Interviewer: How does an antibody grip a surface where exposed hydrophobic side chains sit among both acidic and basic ones? That is the problem posed by this site on the 50S ribosomal protein L7ae-like protein from Bacillota.

The target sequence is: MLSKIDPNSRFVGFKQSKRAIENGDASCAYIAEDCEPQMRQYLETLCRNHNVKIEYLPTMKQLGTECGIEVDAAVAVIRQSH

The starting antibody Fv is: VH: EVQLVQSGAEVKKPGESLKISCKGSGYDFTSYYIGWVRQMPGKGLEWMGIIQPASSKTRYSPSFQGQVTISADKSISTAYLQWSSLKASDTAMYYCARFDDDLEAFDFWGQGTLVTVSS VL: DIQMTQSPSSLSASVGDRVTITCRASQSVDSFLNWYQQKPGKAPKLLIYAASLLYSGVPSRFSGSGSGTDFTLTISSLQPEDFATYYCQQVEKYPLTFGQGTKVEVK

Structure prediction before any mutation:
Amino acid sequence: MLSKIDPNSRFVGFKQSKRAIENGDASCAYIAEDCEPQMRQYLETLCRNHNVKIEYLPTMKQLGTECGIEVDAAVAVIRQSH
Amino acid sequence: EVQLVQSGAEVKKPGESLKISCKGSGYDFTSYYIGWVRQMPGKGLEWMGIIQPASSKTRYSPSFQGQVTISADKSISTAYLQWSSLKASDTAMYYCARFDDDLEAFDFWGQGTLVTVSS
Amino acid sequence: DIQMTQSPSSLSASVGDRVTITCRASQSVDSFLNWYQQKPGKAPKLLIYAASLLYSGVPSRFSGSGSGTDFTLTISSLQPEDFATYYCQQVEKYPLTFGQGTKVEVK
């Protein structure tokens, strides 16, 4: 669960998550099922191309809450461990 | 349905104060940012600043820092733009817009508030 | 501040034309660029976010491309409702600056 993971072990939001996946810094991505359709499709393709596992949450509200942020979030990724 | 409804048009004189409002509905107001955009008559769009209603944290364009105050009252889902002393050069259309931090874009806009400042 | 320069400032086109509008940033904005459409007397509306992602409900004749400093909005076959002013906006760094706009007029 995202809420059990050290906040310093994850990237939250599209900008940070995109960069982390591209740079090989992501081990898993969490995607909200209700986010903008082309963003969801883009993130799914990006994760597939970079061999990043995808987990889904029902809503952006829940994903934001589980990441402990004050805004809804479409995506978060877990940092690749060394 | 997401809506941003702005307060009505204003006709003011130089030196007067003004506070215009932007009320959000159809979504969790505290889960998104609100930005303000100026459009002078016949001109383009100018980003003025942004507020996170949940925290009241603001960021201003350098061109507007110290010229306006952006605020919000999350208990009534409303953001504000205010001037302590209007100038004739403040005559413009003012838009509020919801900023989605994931899209990094203004996805819903208010209808605009026309502010006219003349002697 | 990152300056955004659109070209052309205006253009005349006919229904059915392919229209291309460019936006250049004074420094890299990665892919964090949006396109908006504004008709007279109306608020802007979002067309494209993240340089190339089509916002939900926007017709597929609109497309965006580019990264870094050079970006393009394309309307593949202009429709009567597409006569409007188009703005790019970078969202990589504050202040979140707009381009000066491109007016698309009937020929």

Designer: It has to cover the nonpolar patches while matching each local charge. In the starting model, the heavy chain, HC, meets the target's loop from E70 to A74, while the light chain, LC, faces F14, K15 and the stretch from E36 to Y42. Antibody residues carry HC or LC, target residues have no prefix, and numbering is sequential along each chain. Every structure, gain, loss and neutral result here is computed, not measured.

Interviewer: Each step makes one replacement in the template, the best design so far. Would you expect D to H at HC position 101 to destabilise the complex?

Designer: No, it is predicted to stabilise it. The aspartate in CDR-H3 has no consistent partner, whereas histidine rests against V12 and V71. A ring probably suits those nonpolar valines better than a carboxylate does. HC H101 enters the template.

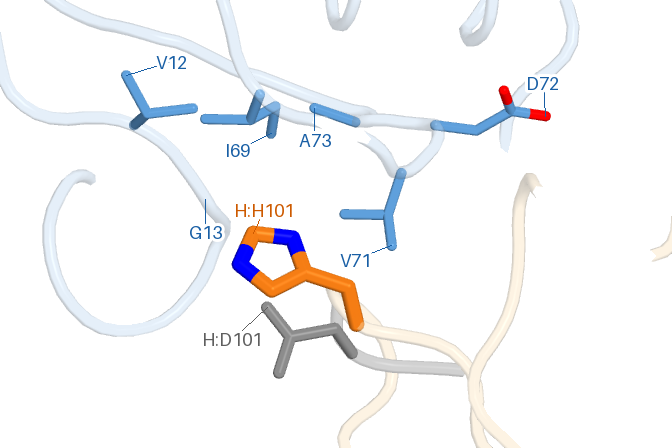
D to H at HC position 101, with the old side chain gray, the new one orange, and target residues including V12 and V71 blue. Here and below, any dashes link polar atoms that lie close in one sampled model; the discussion ignores those that don't recur across predictions.

Interviewer: Could Y in place of E at LC position 92 give a tighter hold?

Designer: No, the modelled hold is looser, so the template stands. This CDR-L3 glutamate forms salt bridges with K15 and R19. Tyrosine keeps the backbone hydrogen bond to K15, and both touches and hydrogen-bonds to R19, but that apparently cannot repay the lost charge pairing.

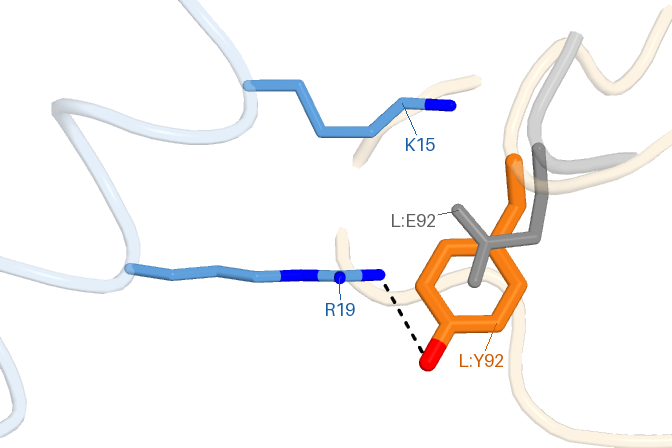
E to Y at LC position 92, with target K15 and R19.

Interviewer: Does L to H at LC position 54 make the antibody bind better?

Designer: No, predicted binding stays about the same. In CDR-L2, a backbone hydrogen bond to Q38 gives way to packing against that residue, seemingly an even trade. Leucine stays.

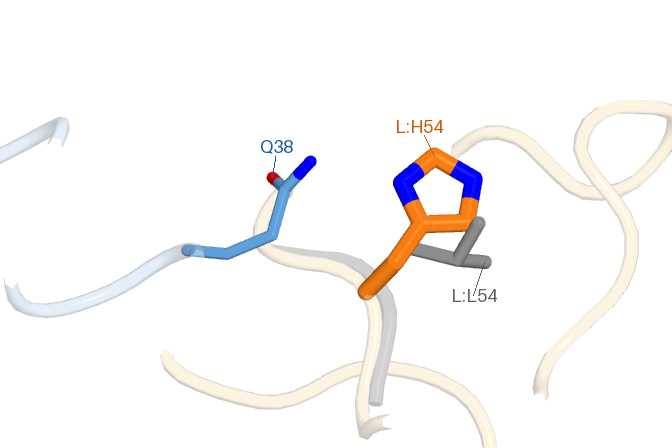
L to H at LC position 54, with target Q38.

Interviewer: Does E to D at HC position 104 improve complementarity?

Designer: No, computed binding is essentially unchanged, and glutamate remains. The shorter CDR-H3 side chain loses its salt bridge and packing with K15, and HC Q52 slips off V71. That bridge may contribute less than its appearance suggests.

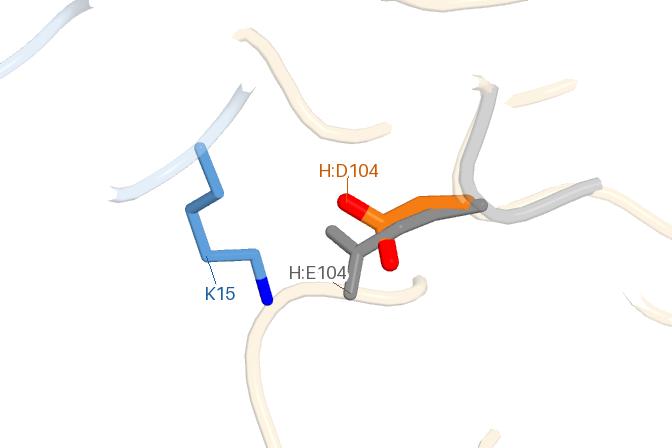
E to D at HC position 104, with target K15.

Interviewer: Does T to P at HC position 30 lose or gain affinity relative to the template?

Designer: Neither, by prediction. Both residues only graze E70 from CDR-H1. Elsewhere, HC Y32 gains a hydrogen bond and packing with D72, while HC E104 stops packing against K15. Proline is not adopted.

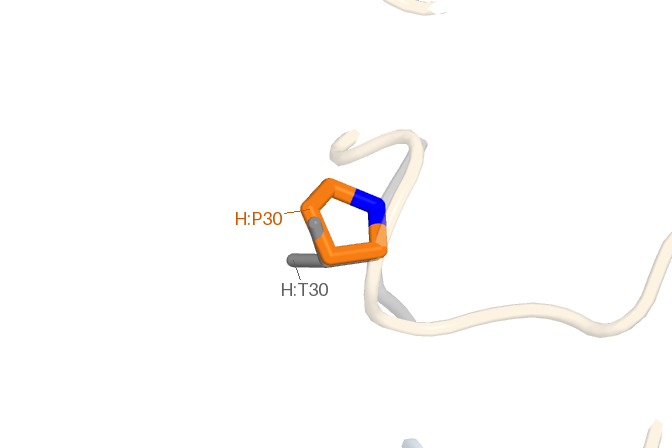
T to P at HC position 30, with no target residue near enough to draw.

Interviewer: Is E to M at LC position 92 bad news for binding?

Designer: Yes, predicted binding suffers. Methionine hardly reaches K15 or R19, giving up the salt bridges and the backbone hydrogen bond, and LC F32 loses contact with F14. With tyrosine also falling short, the negative charge seems to be what matters, and the template keeps it.

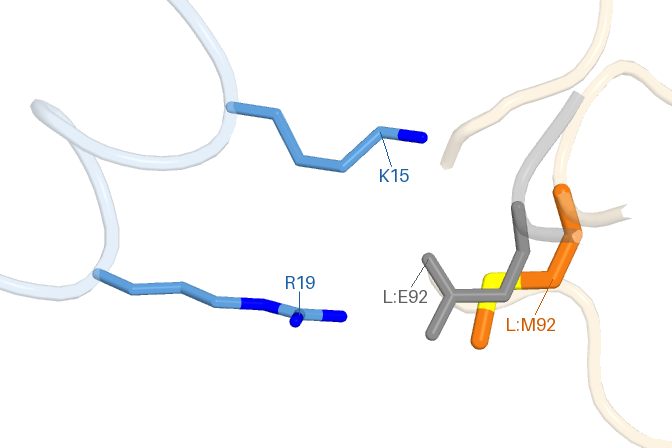
E to M at LC position 92, with target K15 and R19.

Interviewer: Would you expect Y to F at HC position 32 to destabilise the complex?

Designer: No, modelled stability stays similar. This CDR-H1 tyrosine only brushes M60, V71 and D72, and phenylalanine likewise skims V71 and D72. The hydroxyl appears to add little, and the template is unchanged.

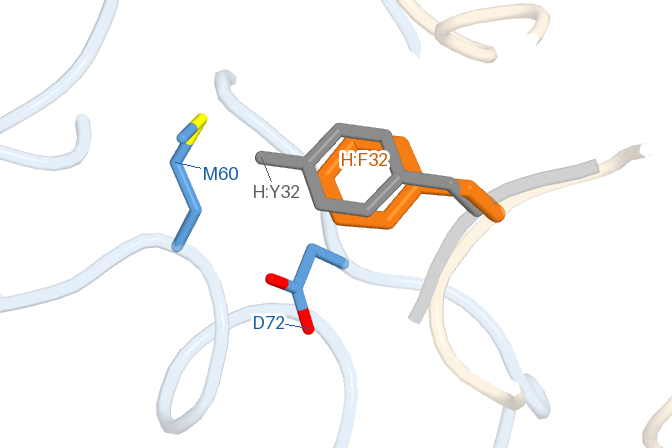
Y to F at HC position 32, with target M60 and D72.

Interviewer: Could S to G at HC position 31 tighten the hold?

Designer: Yes, a tighter hold is predicted, and glycine is carried forward. CDR-H1 loses the serine's side-chain hydrogen bond to D72 but keeps the bond between their backbones. HC D28 also ends up near the like-charged D72. These contacts don't explain the gain, though glycine's flexibility may ease the backbone pairing.

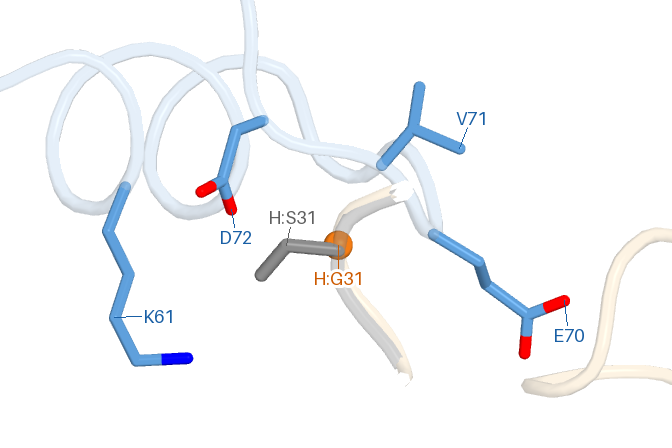
S to G at HC position 31, with target K61, E70, V71 and D72.

Interviewer: Does L to I at LC position 53 make it bind better?

Designer: No, expected binding is much the same, so leucine stays. Isoleucine in CDR-L2 keeps the contacts with Q38 and Y42 and adds F14. Among other shifts, however, LC F32 and LC A50 come away from F14, so the packing seems merely redistributed.

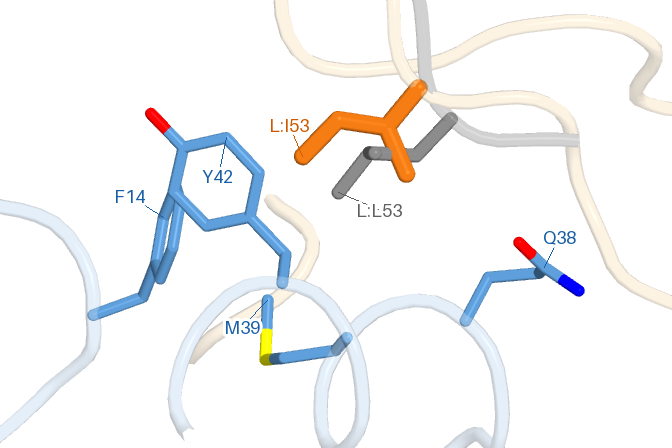
L to I at LC position 53, with target F14, Q38, M39 and Y42.

Interviewer: Does V to I at LC position 91 improve the fit at the interface?

Designer: No, computed binding worsens, and valine is retained. Either residue hydrogen-bonds to K15 through the CDR-L3 backbone, and LC F32 even gains contact with R19. The extra methyl group may crowd the loop, but the contacts show no clear cause.

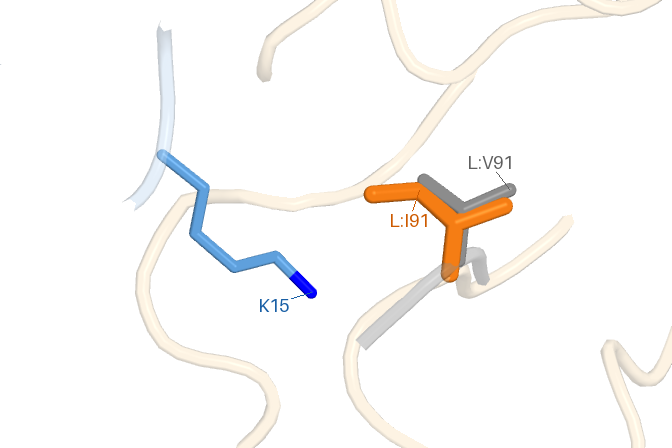
V to I at LC position 91, with target K15.

Interviewer: With S to Q at HC position 55, is affinity lost or gained?

Designer: The prediction shows neither. Serine in CDR-H2 scarcely reaches E70, while the longer glutamine lies against it. Simply touching a flexible, charged side chain probably earns little. The template keeps serine.

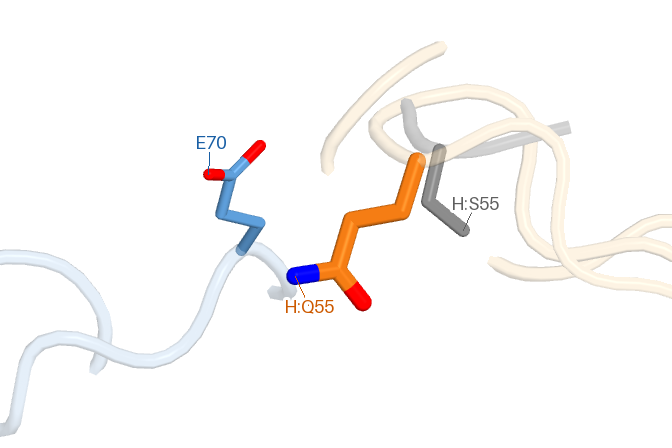
S to Q at HC position 55, with target E70.

Interviewer: Does D to T at HC position 100 spell trouble for binding?

Designer: No, it is predicted to be neutral, and is not kept. The CDR-H3 aspartate grazes M60, and threonine has no lasting contact. Nearby, HC D102 gains packing with M60 but loses M39, A73 and its hydrogen bond to the F14 backbone. HC Y32 engages D72, which may offset those losses.

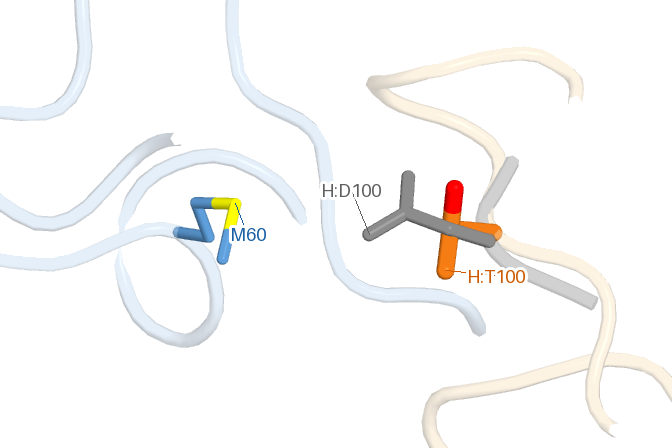
D to T at HC position 100, with target M60.

Interviewer: Would you expect F to G at LC position 32 to destabilise the complex?

Designer: No, the modelled complex is more stable, and glycine joins the template. The CDR-L1 ring lies against F14 and K15, whereas glycine makes no persistent contact. The salt bridges from HC E104 to K15 and LC D30 to R19 disappear too, as does HC Q52's contact with V71. In return, LC L53 reaches F14, and HC D28 and HC Y32 meet D72. Removing the ring may let the interface settle differently, but the contacts alone don't account for the gain.

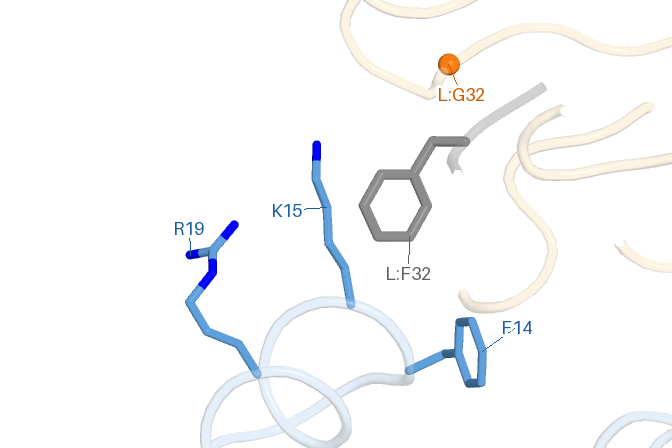
F to G at LC position 32, with target F14, K15 and R19.

Interviewer: Could Q to R at HC position 52 give a firmer grip?

Designer: No, the predicted grip stays similar. Glutamine in CDR-H2 now only skims E70 and V71, while arginine packs against E70 and forms a salt bridge with it. The cost of taking those charges out of water may cancel the benefit. Glutamine remains.

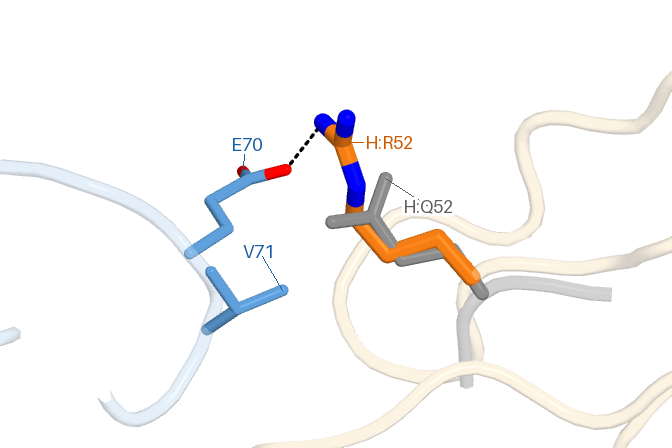
Q to R at HC position 52, with target E70 and V71.

Interviewer: Does Y to K at HC position 32 make it bind better?

Designer: Yes, predicted binding goes up, and lysine is adopted. In this template, tyrosine rests against D72, and lysine turns that contact into a salt bridge. HC D28 trades packing with K61 and D72 for a salt bridge to K61, HC Q52 regains V71, and LC S56 loses a hydrogen bond to E36. Since phenylalanine makes no difference on an earlier template, positive charge is the likely advantage.

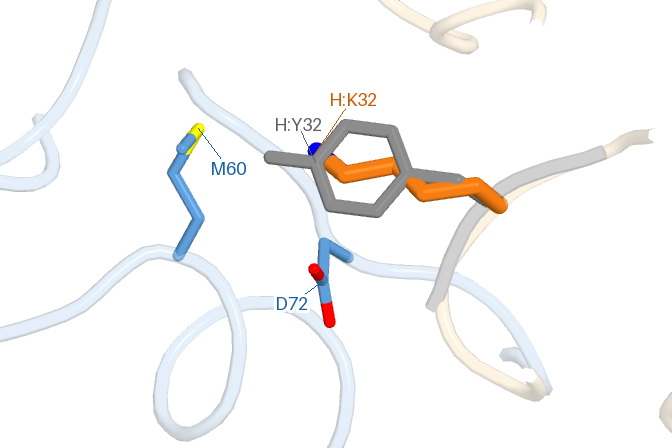
Y to K at HC position 32, with target M60 and D72.

Interviewer: Does Y to F at HC position 33 improve complementarity?

Designer: No, modelled binding is about level. Either ring in CDR-H1 sits against V71, suggesting that this contact has no need of the hydroxyl. Tyrosine stays.

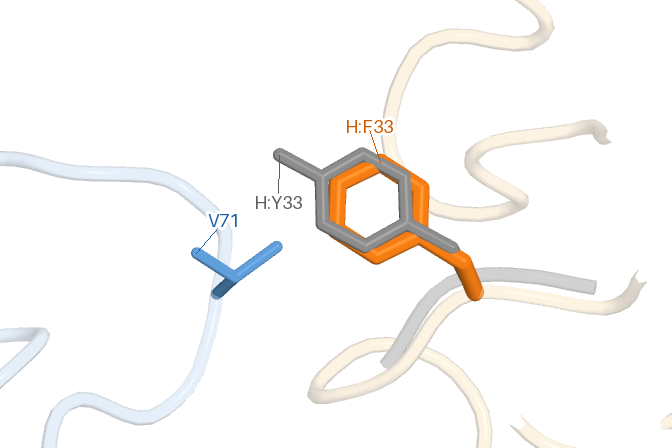
Y to F at HC position 33, with target V71.

Interviewer: Does S to I at LC position 31 lose or gain affinity against the template?

Designer: Neither is predicted, so serine remains. It has no regular partner from its place in CDR-L1. Isoleucine reaches K18, but HC D102 loses packing with F14, perhaps balancing that out.

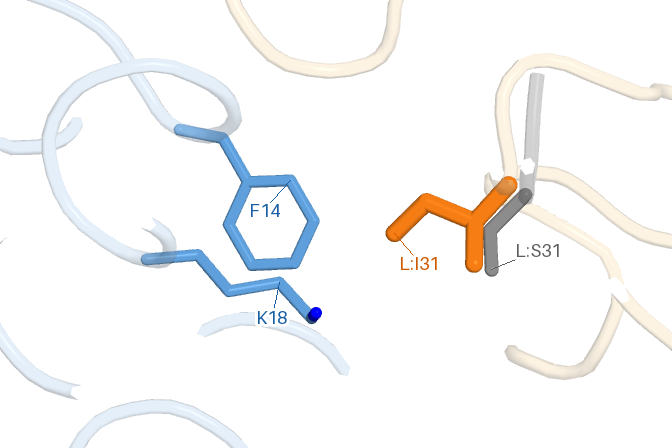
S to I at LC position 31, with target F14 and K18.

Interviewer: Which design comes out best overall?

Designer: The one combining D to H at HC position 101, S to G at HC position 31, F to G at LC position 32 and Y to K at HC position 32. It is predicted to be far better than the start, with a confidently modelled interface.

Its sequence is: VH: EVQLVQSGAEVKKPGESLKISCKGSGYDFTGKYIGWVRQMPGKGLEWMGIIQPASSKTRYSPSFQGQVTISADKSISTAYLQWSSLKASDTAMYYCARFDHDLEAFDFWGQGTLVTVSS VL: DIQMTQSPSSLSASVGDRVTITCRASQSVDSGLNWYQQKPGKAPKLLIYAASLLYSGVPSRFSGSGSGTDFTLTISSLQPEDFATYYCQQVEKYPLTFGQGTKVEVK

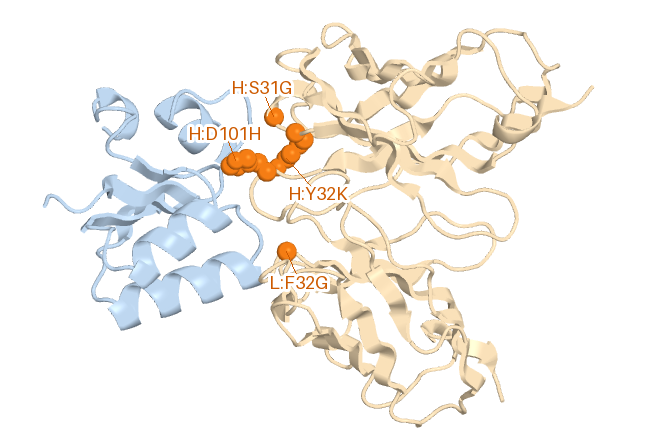
The whole final complex, with the target pale blue, the antibody pale orange, and side chains that differ from the start as orange spheres.

Interviewer: So what does this target want from a binder?

Designer: Around the target's V71 and D72, the predictions favor a ring at HC 101 covering V12 and V71, glycine at HC 31 pairing with the D72 backbone, and lysine at HC 32 matching its charge. Either tyrosine or phenylalanine serves at HC 33. Near K15, they favor glutamate at LC 92, valine at LC 91 and glycine at LC 32.

The final model also relies on HC D102 bonding to the F14 and A74 backbones, HC D28 pairing with K61, and LC L53 covering Y42, with HC L103, LC Y49, LC Y55 and LC S56 gathered around E36. Of these, only LC 53 is varied, and it tolerates isoleucine.

The predictions argue against removing the charge at LC 92 or enlarging LC 91. They also caution against assuming that any added contact helps, since reaching E70 or K18 brings no computed gain.